# Substitutions in a minibinder against a pentapeptide repeat protein

The target was a pentapeptide repeat protein from Roseobacteraceae.

Target sequence: MSSGRSFRDRDMSGSTFEAVDLSGATLSDVSLAGATLENVDMAACTLTNANLSGASLRDVNLSGAVLSNANIDGATLDGILLTDLLARWRDG

Starting binder sequence: DNNRHAETEEELIEAVLDALDDDDEDEGVLVIYRDPNGKEYVIPFAEPPRTADEKIAKIERFKALNPKIFNSGLSDRIIARIRERAR

Predicted starting complex, target first:
């Protein structure tokens, strides 16, 4: 069955994802707290109930990605806190 | 969970072969490799390849993208094992 590419209930805290393909994947109830993602394809992936606190994302493809109920405290995108980006969006 | 853990090169080869042959297309496999410095690398197998040729292509892609883990020696050994299993 070609639609069941999911990762559930996984603790990947502090882990390194380097040069990996997660496009189209579903990640639910996962921890990526403090993880390092470098050169990762996450196009059209779905993250639900995901902990990204303190995670570092560099050279990541997020086109079409969906994040739901995610903890992003301390997470950065190109050195910018995601919470800062959201605060600026909400003010606009 | 559907995790495969490896701390040595031989364990990594077996974990990757098991992940490539995993027939649970609903749940992806995570190969978790801990190097001698204690750093954990996660190698997800989200889209399972179906044929030996697809498996070999996936290993060649890993080699091209992350040669420090999937160097030529390791990749060649995995590819040889894929061909043996397909006979």
């Amino acid at each position: 069955m070609s639609s069941g590419r999911s990762f559930r209930d996984r603790d990947m805290s502090g882990s390194t994802f380097e040069a990996v393909d997660l496009s189209g994947a579903t990640l639910s109830d996962v921890s990526l707290a403090g993880a390092t993602l470098e050169n990762v394809d996450m196009a059209a992936c779905t993250l639900t109930n995901a902990n990204l606190s303190g995670a570092s994302l560099r050279d990541v493809n997020l086109s079409g990605a969906v994040l739901s109920n995610a903890n992003i405290d301390g997470a950065t995108l190109d050195g910018i806190l995601l919470t800062d980006l959201l605060a600026r969006w909400r003010d606009g | 969970d559907n995790n495969r853990h490896a701390e040595t090169e031989e364990e990594l080869i077996e974990a990757v072969l098991d992940a490539l042959d995993d027939d649970d297309e609903d749940e992806g496999v995570l190969v978790i490799y801990r190097d001698p410095n204690g750093k954990e690398y996660v190698i997800p197998f989200a889209e399972p390849p179906r044929t030996a040729d697809e498996k070999i292509a996936k290993i060649e892609r890993f080699k091209a993208l992350n040669p420090k883990i999937f160097n030529s020696g390791l990749s060649d050994r995995i590819i040889a094992r894929i061909r043996e299993r397909a006979r």

All structures were predicted, and every effect on binding was computed from their interfaces rather than measured.

1. The sequence containing E27P, V42Q and A46D was predicted to bind far more loosely than the starting design, which remained the reference (the best design so far). In the reference, binder E27 formed a salt bridge with target R10, while binder V42 and A46 lay against target F17 and F7, respectively. The variant had no reliable pose. Losing a charge pair and placing polar groups beside aromatic rings may both have contributed.

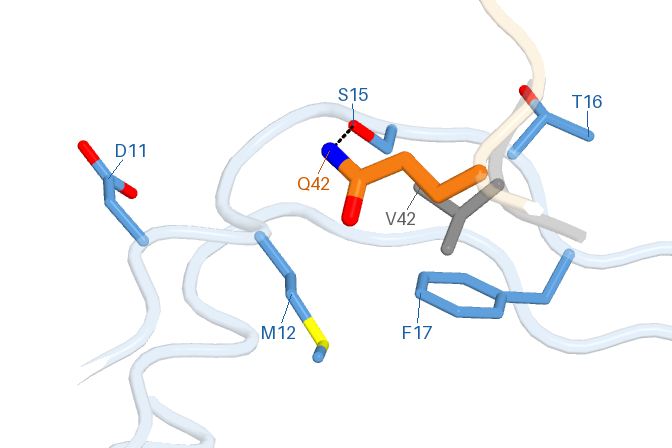
V42Q near target D11, M12, S15, T16 and F17, with the old side chain gray, the new one orange and target residues blue. Throughout, dashed lines are the polar contacts of just the one model drawn; a bond that most other predictions lack is treated as absent in the text.

2. Once D26A and R50H were made, the binder was expected to grip the target about as tightly as the reference, which was kept. Loop position 26 lost its backbone hydrogen bond to target S6, and position 50 made no lasting contact in either form. Gains elsewhere, including binder E27 against target R8 and binder V42 against target S15, may have compensated.

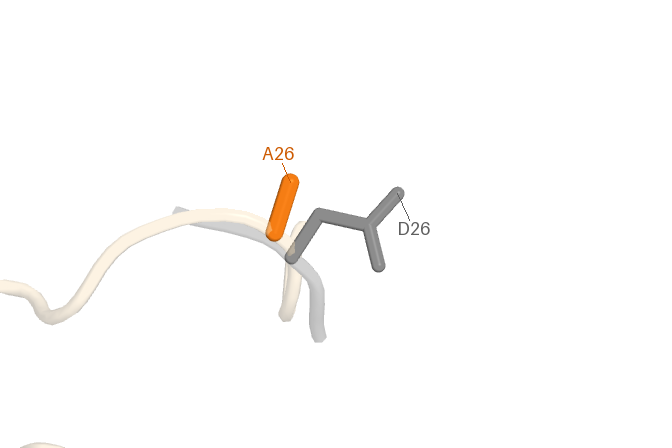
D26A, with the old binder superposed on the new pose and no target residue near enough to draw.

3. The predicted affinity of the N3A, D26E and E27D variant decreased. Binder A3 only grazed target R10, to which N3 had hydrogen-bonded, and the shorter D27 paired with target R8 instead of R10. Binder E26 kept the backbone bond to target S6. Binder G28 also lost its bond to R10, suggesting a weaker hold on this target arginine despite a new salt bridge from binder D1.

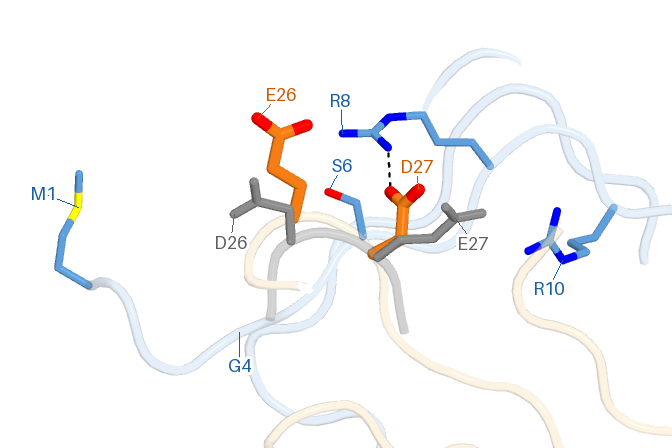
D26E and E27D near target S6, R8 and R10.

4. The sequence containing G28E, P44N and N66Y bound much more loosely in the prediction and could not be placed with confidence. In the reference, the backbone of binder G28 bonded to target S6 and R10, binder P44 rested on target F7, V20 and L22, and binder N66 bonded to the backbone of target E18. Asparagine plausibly suited the hydrophobic patch poorly, and the larger loop residues may have disturbed the hydrogen bonds.

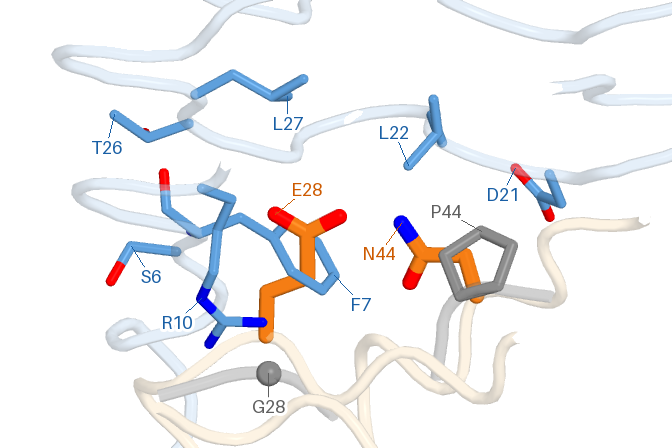
G28E and P44N, overlaid on the reference pose, near target S6, F7, R10 and L22.

5. With L30F, Y41R and P44I in its strands, the binder had about the same modelled grip, and the reference stood. Like the leucine, binder F30 contacted target F7, R10 and M12, while binder I44 kept the proline's partners and added target F17. Position 41 exchanged packing against target T16 for a salt bridge with target E18. The hydrophobic patch therefore seemed to accept different nonpolar shapes.

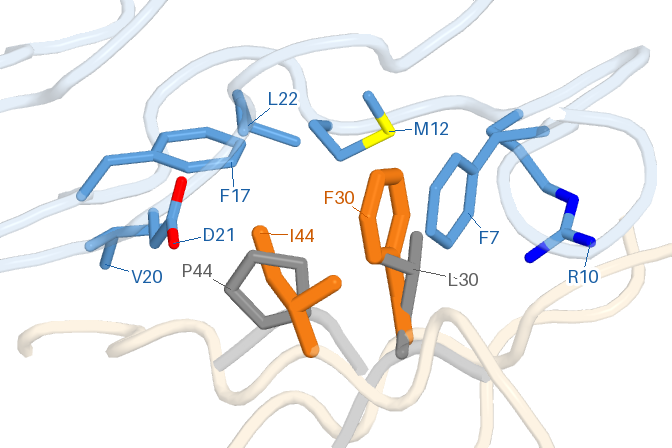
P44I and L30F near target F7, M12, F17, V20 and L22.

6. Computed affinity for the N2M, E25L and D26E variant fell sharply. Binder loop residues N2 and E25 had only brushed target R10 and R5, respectively, and binder D26 had bonded to target S6 through its backbone. No dependable pose emerged, and these modest contacts did not explain so large a loss.

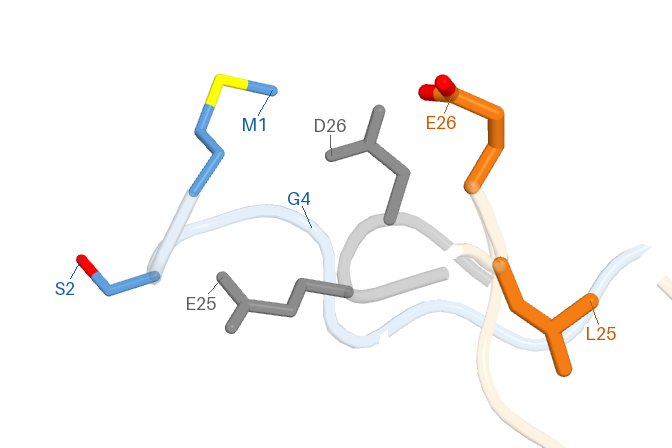
D26E and E25L, overlaid on the reference pose, near target M1, S2 and G4.

7. The sequence containing N3R, Y41I and L65A was predicted to bind far more loosely, with an uncertain pose. Binder N3 had hydrogen-bonded to target R10, binder Y41 had leaned on target T16, and the binder's helical L65 had just reached target A19. An arginine near target R10 may have been repelled, although its effect could not be separated from the others.

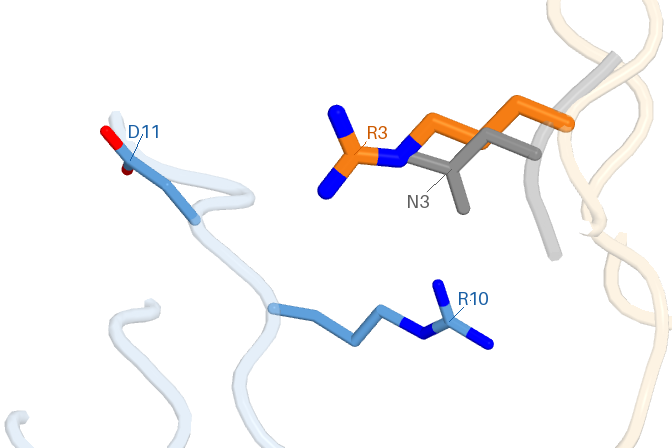
N3R near target R10 and D11.

8. Once N2D, G28W and E40N were made, the expected grip weakened, and the binder's placement was unreliable. Binder N2 had been marginal, whereas G28 and E40 had paired backbone to backbone with target S6 and T16, respectively. As in design 4, adding a side chain at position 28 may have obstructed the close approach that glycine allowed.

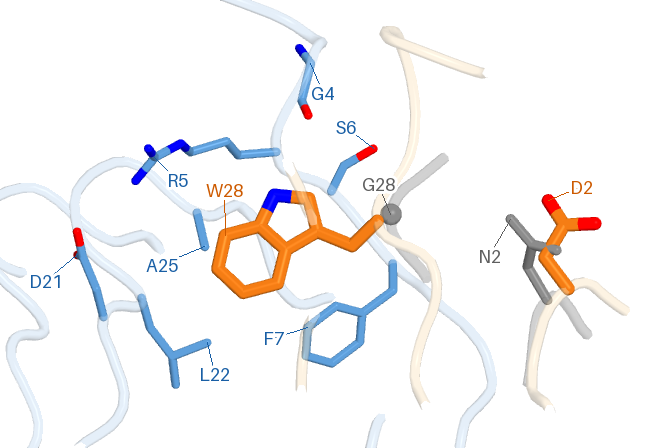
G28W and N2D, shown with target R5, S6, F7, D21 and L22.

9. The predicted affinity of the V29Y and L30D variant decreased greatly, leaving no trustworthy pose. In the binder's second strand, V29 had scarcely met target F7, but L30 had nestled against target F7, R10 and M12. Although aspartate might have paired with the arginine, the cost of burying a charge beside phenylalanine and methionine probably counted for more.

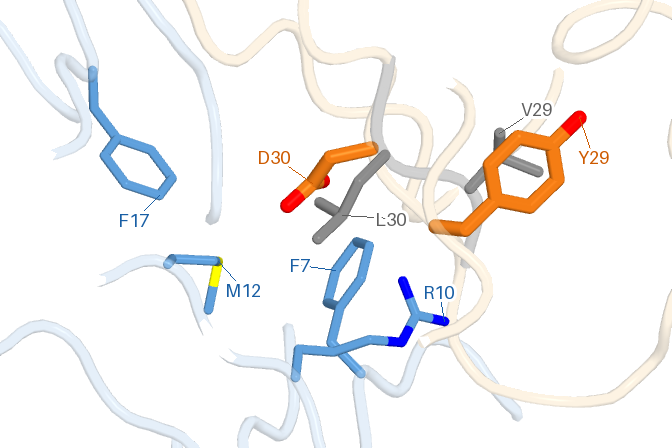
L30D and V29Y, overlaid on the reference pose, near target F7, R10, M12 and F17.

10. The sequence containing E40L and E47R was predicted to bind more tightly and became the reference. Binder E47 had made no stable contact, whereas R47 reached from its loop to form a salt bridge with target D21, hydrogen-bond to target S23 and lie against target S3 and G4. It replaced binder R61 as the partner of D21. Binder L40 preserved the backbone bond to target T16, and binder P44 and L65 gained packing with target F17 and A19, respectively. A long, positive side chain within reach of an aspartate seemed the likeliest source of the gain, though neither substitution was tested alone.

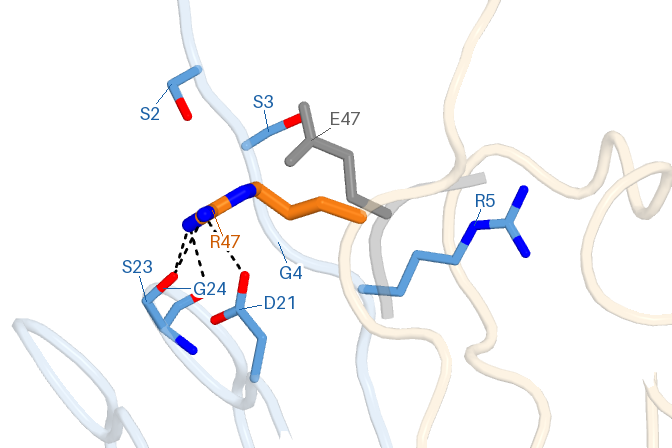
E47R near target S3, G4, D21 and S23.

11. After L40A, V42G and F62M were introduced into this new reference, the modelled grip was far looser and the pose unresolved. Binder L40 and V42 had both bonded to the backbone of target T16, with V42 also covering target F17, while the binder's helical F62 had only skimmed target A19. Trimming two side chains together may have loosened the pairing strand, but no single substitution could be blamed.

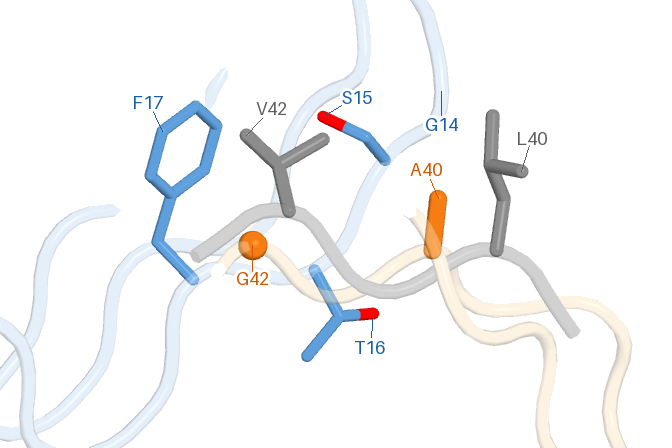
V42G and L40A, overlaid on the reference pose, near target G14, S15, T16 and F17.

12. The computed affinity of the E27P, I43A and F45A variant dropped steeply, and no convincing complex was obtained. Proline again removed the binder carboxylate that had paired with target R10. Binder I43 and F45 had made little contact with the target, so any harm from shortening them may have arisen within the binder's own fold.

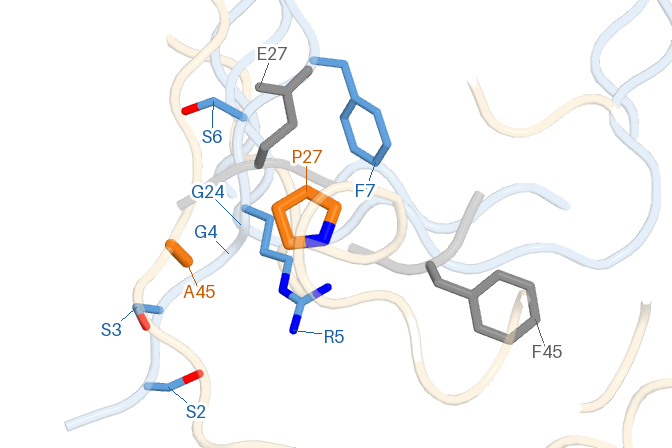
E27P and F45A, overlaid on the reference pose, near target G4, R5, S6 and F7.

13. The sequence containing D22S, V42G and L74I bound more tightly in the prediction, and all three substitutions were carried into the reference. Binder loop position 22 lost its salt bridge and hydrogen bond to target R5, and helical position 74 stayed out of contact. Binder G42 kept the backbone bond to target T16 but gave up target F17, which binder L30 now met while leaving target R10. Binder N3 gained a bond to the backbone of target D11, although binder D1 came near that residue's like charge. These mixed changes did not clearly explain the improvement. They did show that V42G, also present in design 11, was tolerated in this combination.

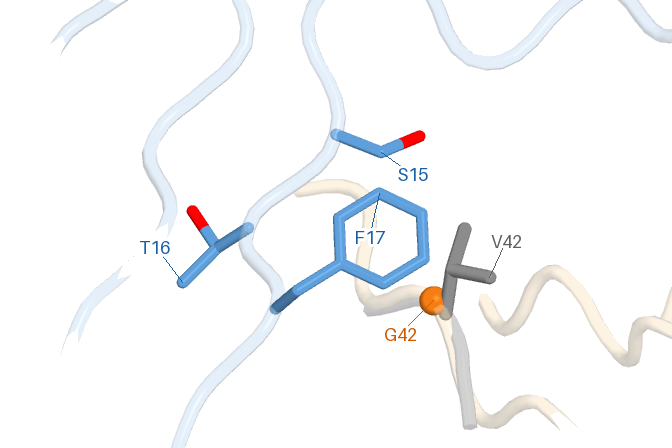
V42G near target S15, T16 and F17.

14. Once L40I, Y41F and L65F were made, the binder was expected to grip far more loosely than the updated reference. There, these three binder residues had packed against target S15, T16 and A19, respectively. The variant lacked a reliable pose. Branching nearer the backbone at position 40, a missing hydroxyl at 41 or extra bulk at 65 could each have spoiled the fit.

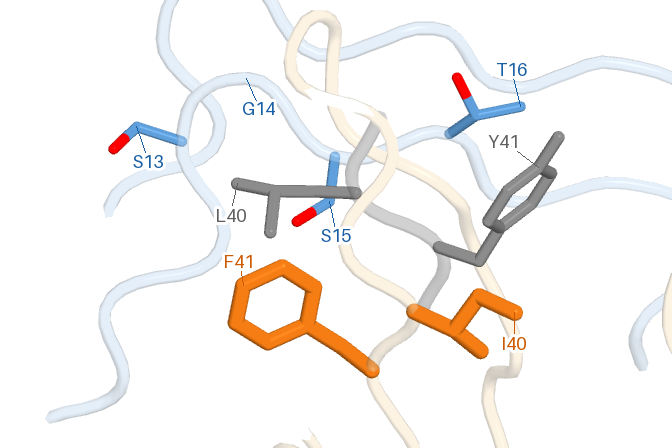
L40I and Y41F, overlaid on the reference pose, near target S13, G14, S15 and T16.

15. The predicted affinity of the E27F and L40I variant decreased greatly, and its binding mode was uncertain. In the reference, binder E27 formed salt bridges with both target R8 and R10, which phenylalanine could not do. Because L40I was shared with design 14, a poor fit beside target S15 and T16 also remained plausible.

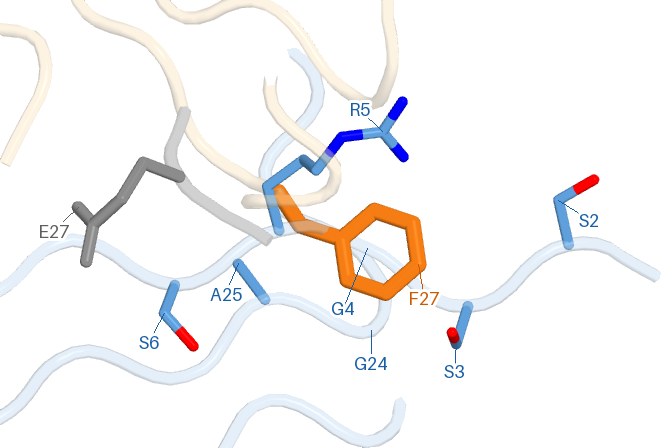
E27F, overlaid on the reference pose, near target S3, G4, R5 and S6.

16. The sequence containing L40W and F45Y was modelled as binding far more loosely, without a well-defined pose. Binder L40 had sat against target S15 while bonding to target T16, and binder F45 had only lightly touched target F7. Tryptophan may have crowded the paired strands, although an effect of the tyrosine hydroxyl could not be excluded.

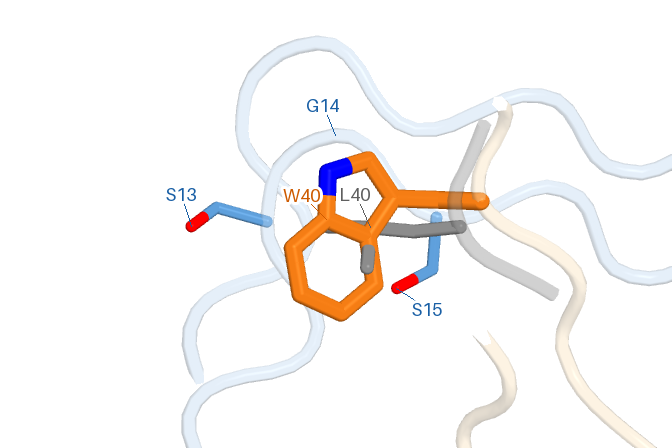
L40W, overlaid on the reference pose, near target S13, G14 and S15.

Design 13 was the best overall, carrying D22S, E40L, V42G, E47R and L74I. Its interface was modelled with confidence, and it was predicted to bind far more tightly than the starting design.

Final binder sequence: DNNRHAETEEELIEAVLDALDSDDEDEGVLVIYRDPNGKLYGIPFARPPRTADEKIAKIERFKALNPKIFNSGISDRIIARIRERAR

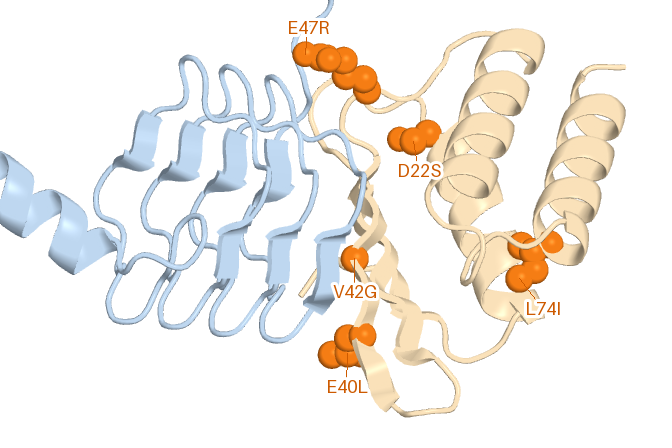
The final complex, with the target pale blue, the binder pale orange and side chains that differ from the start as orange spheres.

Taken together, the predictions favored a binder that paired with the target's backbone, through positions 26 and 28 at target S6 and positions 40 and 42 at target T16. Nonpolar side chains at binder positions 30 and 44 covered target F7, M12, F17, V20 and L22, with leucine and proline serving about as well as phenylalanine and isoleucine. Complementary charges completed the interface, namely glutamate at binder position 27 for target R8 and R10, and arginine at 47 for target D21. Glycine was preferred at binder position 28 and leucine at 40, whereas 42 could keep its backbone bond without a side chain.

The predictions disfavored designs with polar or charged residues at binder positions 30, 44 or 46, a replacement for E27, N3 or F45, a side chain at 28, or alanine, isoleucine or tryptophan at 40. Since every design combined substitutions, these preferences remained inferences about the individual positions.